Biochemist: What surface of the target does the binder cover? The target is a response regulator receiver domain-containing protein from Nitrosomonas.

Target sequence: MTARIAHVDDDSDIREAVEQILRKNGYEVQSYVSMQDFIDSLQNDANRPDLAILDVMVESMDAGLTAYAQIHKRYPQIQTIFLTSLGDMIRPYFEDGSHEWVCIMEKPVEPVSLLATINDRLKRREK

Starting binder: MPPRHLSRAERREEREREIRNLLAIIRFLDIFERKFDYSERRKRRFREGQAHLRRQIRELRRQ

A model of the two together, with the target as the first chain:
């Protein structure tokens, strides 16, 4: 069974690069230009991913995280990686034993680190 | 403080940028505290983090 990944980023070069890396490593990936497009896609249950990679921009953080809270309430099984420019400063607040669905990574993200994190998060889903 | 000498204007701009970053982190923690169903222990950790970051902002503003 191939794991299905959603990726949200408004930069077309980043979307293309991430899609290539994920597909080369055996994942199915669907990319979205915005959180709203991702939310809209979930009206069709066939689009539900196993894991979402969400680019969170500081200037639009409230809307993005508020939208994600609604998605998480409805689909709590979706594993999530947040990419943000402030990731290293935020991550320690999420590094205790109770944050099973959220992972914070700082941009720019190295492909090896992203792939390792995806694999780790997908394993947590199976527990 | 940056390791090299900066003009007064450059120091002010760098300080203001750092304050904006700390405020953004406070906002991130606030959203997770308020919009997600965390335990009270975890919510307290978020609140304590916010208070710590606010103290850092006050210190930067005194410079």
């Amino acid at each position: 069974m191939t794991a299905r990944i959603a990726h949200v980023d408004d930069d077309s070069d980043i979307r293309e690069a991430v899609e290539q890396i994920l597909r080369k490593n055996g994942y199915e990936v669907q990319s979205y230009v915005s959180m709203q497009d991702f939310i809209d896609s979930l009206q069709n249950d066939a689009n539900r991913p196993d894991l979402a990679i969400l680019d969170v921009m500081v200037e639009s953080m409230d809307a993005g995280l508020t939208a994600y809270a609604q998605i998480h309430k409805r689909y709590p099984q979706i594993q999530t990686i947040f990419l943000t420019s402030l990731g290293d400063m935020i991550r320690p607040y999420f590094e205790d034993g109770s944050h099973e669905w959220v992972c914070i990574m700082e941009k720019p993200v190295e492909p090896v680190s992203l792939l390792a994190t995806i694999n780790d998060r997908l394993k947590r889903r199976e527990k | 403080m940056p390791p090299r000498h900066l003009s007064r204007a450059e120091r002010r701009e760098e300080r203001e940028r750092e304050i904006r970053n700390l405020l953004a982190i406070i906002r991130f923690l606030d959203i997770f505290e308020r919009k997600f169903d965390y335990s009270e222990r975890r919510k307290r950790r978020f609140r304590e983090g916010q208070a710590h970051l606010r103290r850092q902002i006050r210190e930067l503003r005194r410079q």

Structural biologist: The binder's two helices and connecting loop cover a largely hydrophobic patch, including target L65, F82, I90 and F94, with acidic residues at its rim. All structures and binding changes here are computed predictions, not laboratory measurements. Each step is compared with the parent sequence, the best design so far.

Biochemist: The first step makes A24L, R41S and R42Q in the binder. A24 grazes target V58, M61 and L86, R41 has no stable partner, and R42 forms a salt bridge with target D96. Is the binder likely to become stickier?

Structural biologist: Yes, likely stickier, and this becomes the parent sequence. L24 rests against target V58 and L86, and S41 hydrogen-bonds to target E95. Q42 trades the salt bridge for hydrogen bonds to target S98 and the backbone of Y93 and E95. An amide both donates and accepts hydrogen bonds, which may suit this loop, though the three substitutions share the credit.

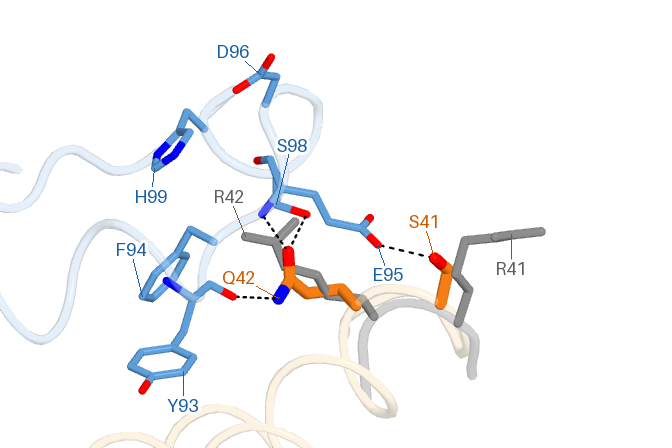
R42Q and R41S beside target Y93, E95, D96 and S98, with old side chains gray, new ones orange and target residues blue. In every panel, a dashed line is a polar contact in that particular model; a bond that most other predictions lack is treated as absent in the text.

Biochemist: Binder N21 touches target L86, and binder F46 lies against target Y93 and F94. Do N21W and F46M render the binder less effective?

Structural biologist: Yes, far less effective in the prediction, with no reliable placement on the target. Tryptophan may be too bulky, or methionine a poor replacement for a ring among aromatic neighbours. The parent sequence stays.

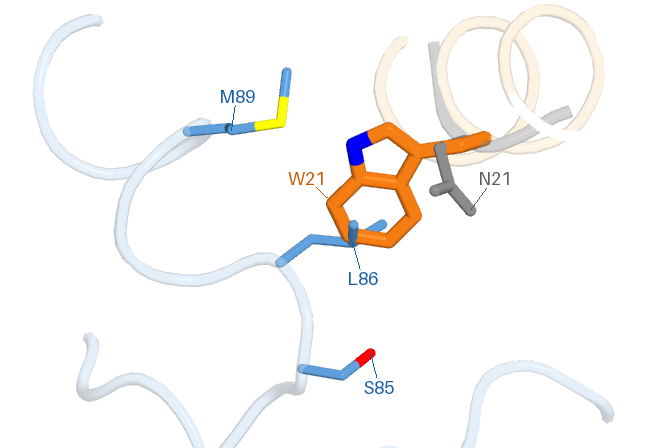
N21W near target L86 and M89, overlaid on the parent's pose.

Biochemist: Binder L24 touches target V58 and L86, F28 reaches target M61, L65, I90, F94 and I104, and Y38 meets target S98 and W101. With L24G, F28Q and Y38V, does the binder become less sticky?

Structural biologist: Yes, it is predicted to be much less sticky, and its position becomes uncertain. Glycine removes a side chain and tends to weaken helices, while glutamine brings a polar group to an oily pocket. Either could contribute, as could losing the tyrosine.

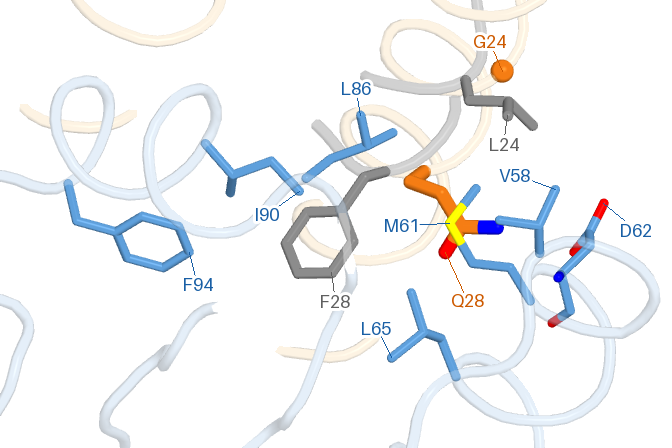
F28Q and L24G near target V58, L65, I90 and F94, overlaid on the parent's pose.

Biochemist: Binder I25 sits on target L86, M89 and I90, I31 on target D62 and L65, and F28 in that pocket. Do I25L, F28L and I31M leave binding intact?

Structural biologist: No, they severely impair predicted binding. M31 adds target M61, but L25 loses L86, and L28 keeps only M61 and I90. All three remain hydrophobic, so shape and reach probably matter too.

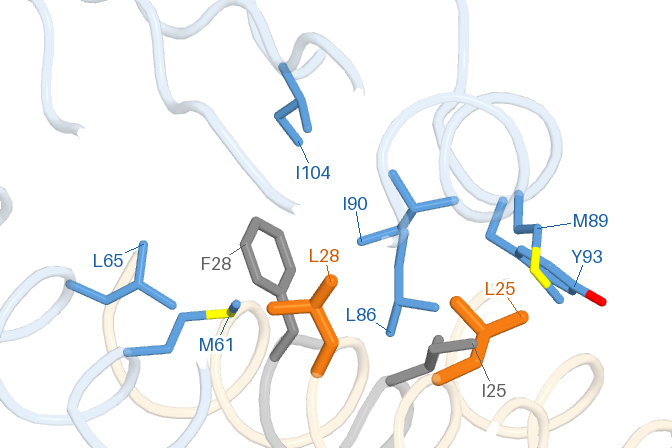
F28L and I25L among target M61, L65, L86 and I90.

Biochemist: Binder R27 touches target M61 and pairs with the charge of D62. Suppose R27I were present, along with F28L in the pocket. Would this be a poorer binder?

Structural biologist: Yes, a far poorer one, by prediction. I27 only brushes target D62, with no salt bridge, and L28 again loses target L65, F94 and I104. That repetition suggests leucine underfills the pocket, although F28L never appears alone.

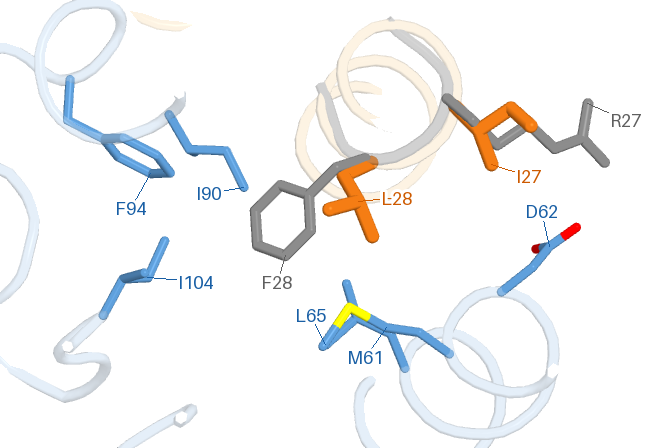
F28L and R27I beside target M61, D62, L65 and F94.

Biochemist: Binder L22 grazes target M89, K35 grazes target T66 and A69, and L53 touches target Y93. How do L22V, K35I and L53F affect recognition?

Structural biologist: Predicted recognition suffers greatly. V22 has no lasting contact, I35 meets target Y68 and A69, and F53 adds target M89, while binder L29 slips off target Y93. These mixed changes do not explain so large a drop.

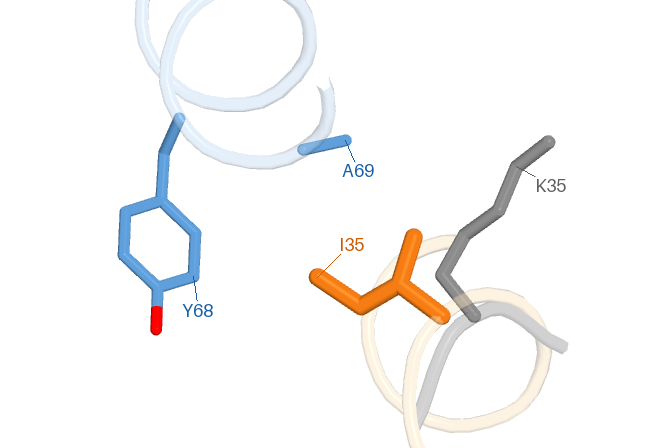
K35I beside target Y68 and A69, with the old binder overlaid on the new pose.

Biochemist: Next come R27G, F36W and Q42V. Binder R27 holds the salt bridge, F36 lies against target Y68, A69, H72 and W101, and Q42 bonds to the target loop. Is the binder likely to be stickier?

Structural biologist: No, likely far less sticky, with no dependable pose. Glycine and valine cannot reproduce those polar side-chain interactions, and tryptophan may crowd its site.

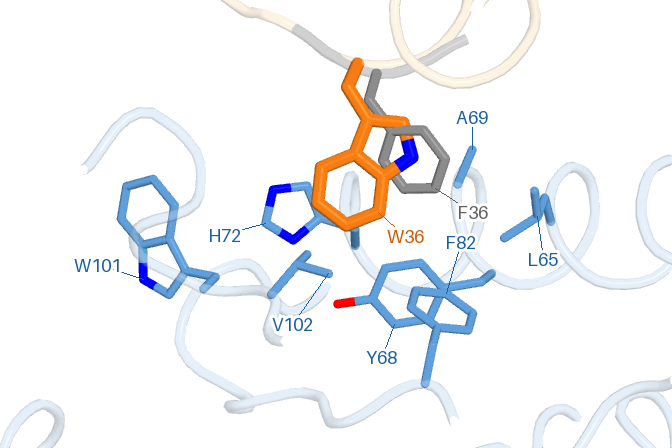
F36W among target Y68, A69, H72 and W101.

Biochemist: Binder R45 hydrogen-bonds to the backbone of target P92 and touches Y93, near Q42 and its loop bonds. Do Q42Y and R45Y render the binder less effective?

Structural biologist: Yes, it is predicted to be less effective. Y45 preserves both interactions, but Y42 merely leans on target S98, and binder S41 loses its bond to target E95. The lost hydrogen bonds are the likelier cause.

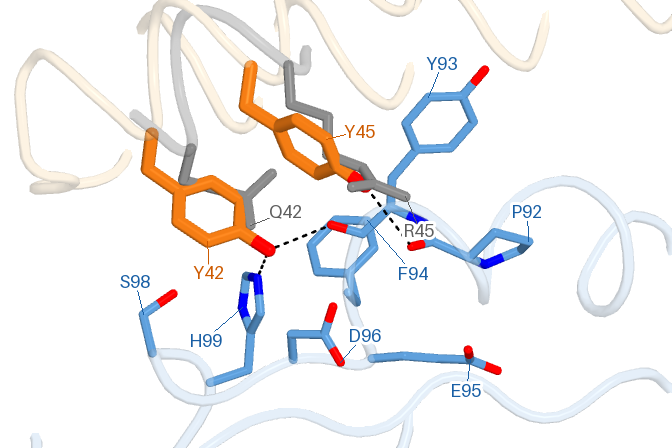
Q42Y and R45Y beside target P92, Y93, E95 and S98.

Biochemist: Binder L24 covers target V58 and L86, L29 touches target Y93, and Y38 meets target S98 and W101. With L24K, L29A and Y38M, does the binder become less sticky?

Structural biologist: Yes, much less sticky in the model, which finds no convincing arrangement. A charge beside hydrophobic residues and two smaller side chains could all weaken the fit.

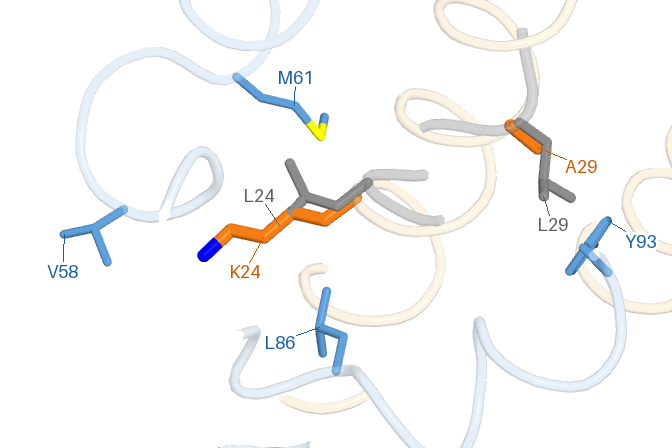
L24K and L29A near target V58, L86 and Y93.

Biochemist: Take R27Y, K35Y and Q42M. Binder R27 pairs with target D62, K35 skims target T66 and A69, and Q42 bonds to the loop. Does binding stay intact?

Structural biologist: No, predicted binding is badly impaired. Y27 touches target M61, Y35 touches T66 and M42 touches F94, but the salt bridge and the hydrogen bonds from binder positions 41 and 42 disappear. Packing apparently cannot replace them.

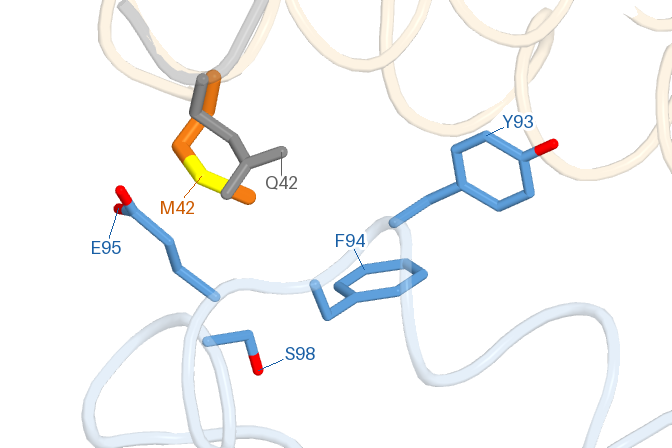
Q42M beside target Y93, F94, E95 and S98.

Biochemist: Binder L22 only skims target M89, and L53 rests on target Y93. Suppose L22S and L53Y were present. Would this be a poorer binder?

Structural biologist: No, a better one is predicted, and it becomes the parent sequence. S22 has no steady partner, and Y53 still rests on target Y93, so the contacts leave the gain unexplained. A more polar exposed surface might help.

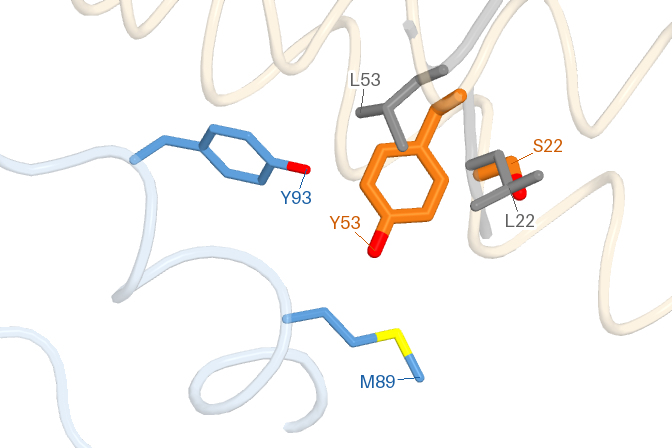
L53Y and L22S near target M89 and Y93.

Biochemist: Binder M1 has no regular contact, F36 meets target Y68, A69, H72 and W101, and Q42 bonds to the loop. What do M1P, F36M and Q42L do to recognition?

Structural biologist: It suffers heavily in the prediction. P1 remains unengaged, M36 loses target H72 and W101, and L42 just brushes target Y93. Giving up both aromatic packing and hydrogen bonds probably accounts for it.

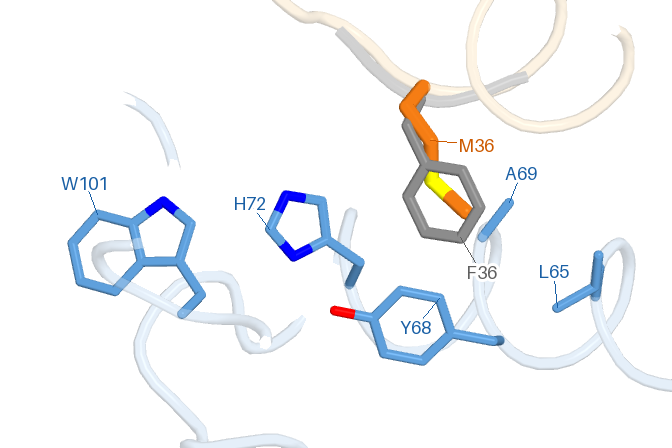
F36M beside target Y68, A69, H72 and W101.

Biochemist: Binder I31 touches target D62 and L65, F32 reaches target L65, F82, F94 and W101, and Y38 touches target S98. Are I31R, F32I and Y38W likely to make the binder stickier?

Structural biologist: No, likely far less sticky, and the docking is unresolved. Arginine may sit poorly against target L65, and short, branched isoleucine may not reach F82, but neither is tested separately.

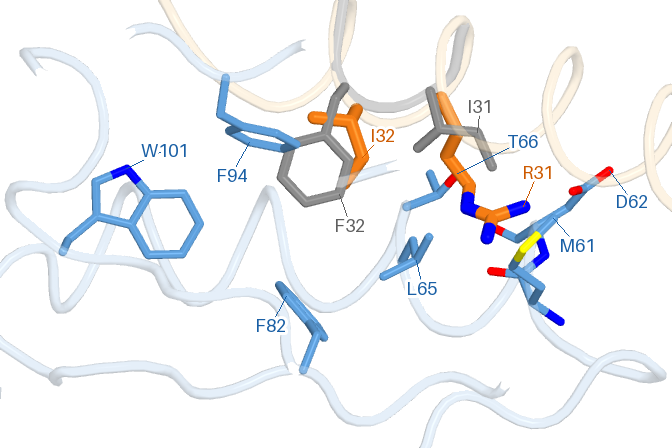
F32I and I31R near target D62, L65, F82 and F94, overlaid on the parent's pose.

Biochemist: Binder L29 touches target Y93, S41 bonds to target E95, and Q42 to the surrounding loop. Do L29V, S41I and Q42K render the binder less effective?

Structural biologist: Yes, far less effective by prediction, without a trustworthy pose. Valine shortens the reach, isoleucine lacks serine's hydroxyl, and lysine's side chain cannot accept hydrogen bonds as glutamine's can. Any of these might matter.

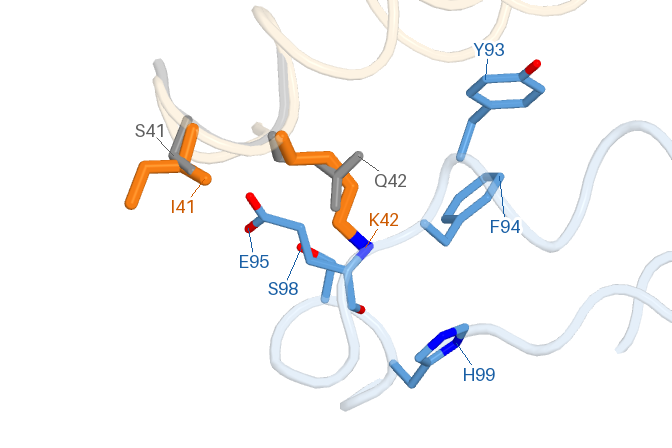
Q42K and S41I near target Y93, E95 and S98, overlaid on the parent's pose.

Biochemist: Binder F32 meets target L65, F82, F94 and W101, while E48 grazes target Y93. With F32M and E48D, does the binder become less sticky?

Structural biologist: No, it is predicted to be about equally sticky, so the parent sequence stays. D48 has no stable contact, and M32 keeps all the old partners except W101. Long, flexible methionine seems able to stand in for this ring.

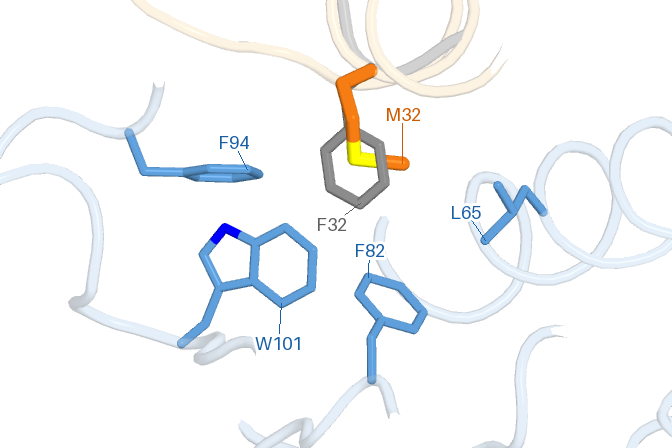
F32M among target L65, F82, F94 and W101.

Biochemist: Binder N21 touches target L86, L29 touches target Y93, and F32 has those same hydrophobic neighbours. Do N21D, L29F and F32M leave binding intact?

Structural biologist: Yes, and predicted binding improves, giving a new parent sequence. D21 keeps target L86, M32 behaves as before, and F29 spans target I90 and Y93. Binder F28 gains target V56, M57 and F82 while losing I104. Since F32M looked neutral with E48D, the larger ring at 29 is a plausible cause, though N21D may contribute.

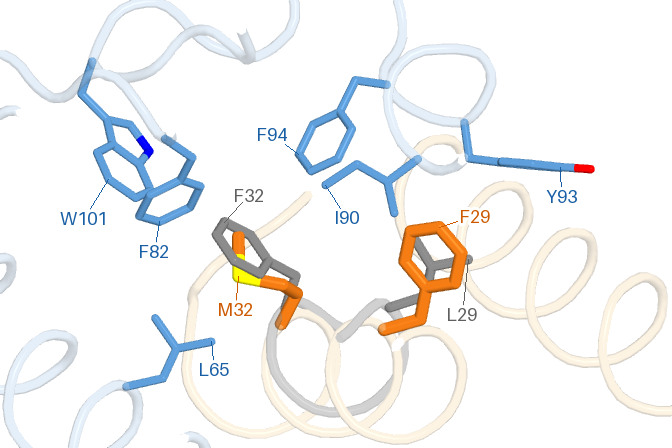
F32M and L29F among target L65, F82, I90, Y93 and F94.

Biochemist: Binder R45 bonds to the backbone of target P92 and touches Y93 and E95, while E48 and G49 graze target Y93. Suppose R45L, E48D and G49E were present. Would this be a poorer binder?

Structural biologist: Yes, a far poorer one in the model, with no settled position. Leucine cannot make that hydrogen bond, and glutamate at 49 may crowd target Y93. E48D, tolerated earlier, is less suspect.

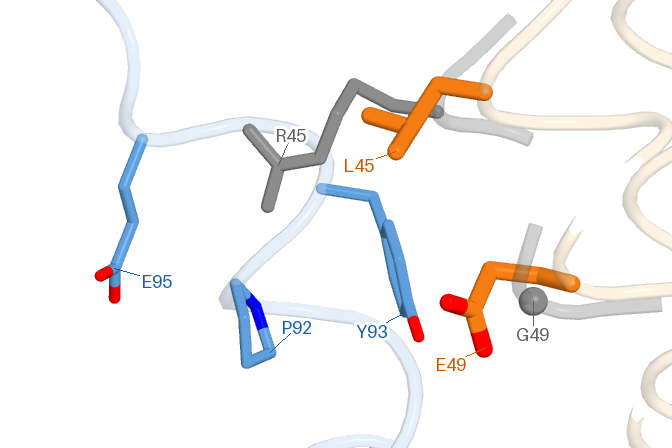
R45L and G49E near target P92, Y93 and E95.

Biochemist: Which design is best overall?

Structural biologist: The one carrying N21D, L22S, A24L, L29F, F32M, R41S, R42Q and L53Y. Its predicted binding is far better than the starting binder's, and its modelled interface is confident.

Final binder: MPPRHLSRAERREEREREIRDSLLIIRFFDIMERKFDYSESQKRRFREGQAHYRRQIRELRRQ

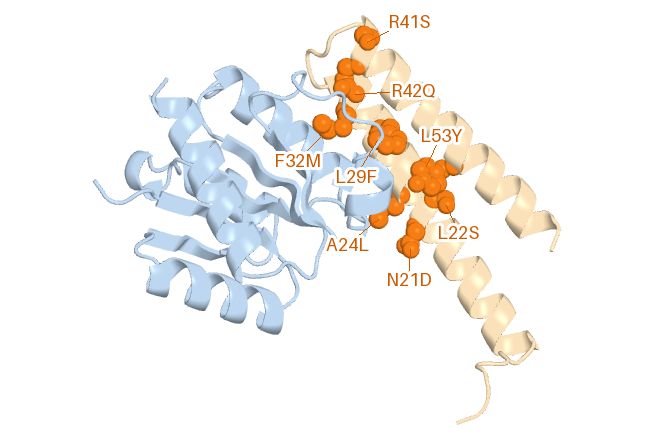
The final complex, with the target pale blue, the binder pale orange and side chains that differ from the start as orange spheres.

Biochemist: What does this target want from a binder?

Structural biologist: The predictions favor a well-filled hydrophobic centre. Binder F28 sits among target M61, L65, F82, I90 and F94, flanked by L24, I25, F29 and I31, with methionine or phenylalanine at 32. Binder F36 covers target H72 and W101, and F46 meets target F94.

At the target's loop they favor hydrogen bonding: binder S41 to E95, Q42 to S98 and the backbone, and R45 to the P92 backbone. Binder Y53 bonds to the backbone of target M89 in the final model. Arginine at 27 also seems worth keeping, although it ends up against target M61 without its salt bridge.

They argue against shrinking binder F28, putting charges into the hydrophobic patch, or replacing Q42 with a hydrophobic residue. Because the substitutions come in groups, each of these preferences remains an inference.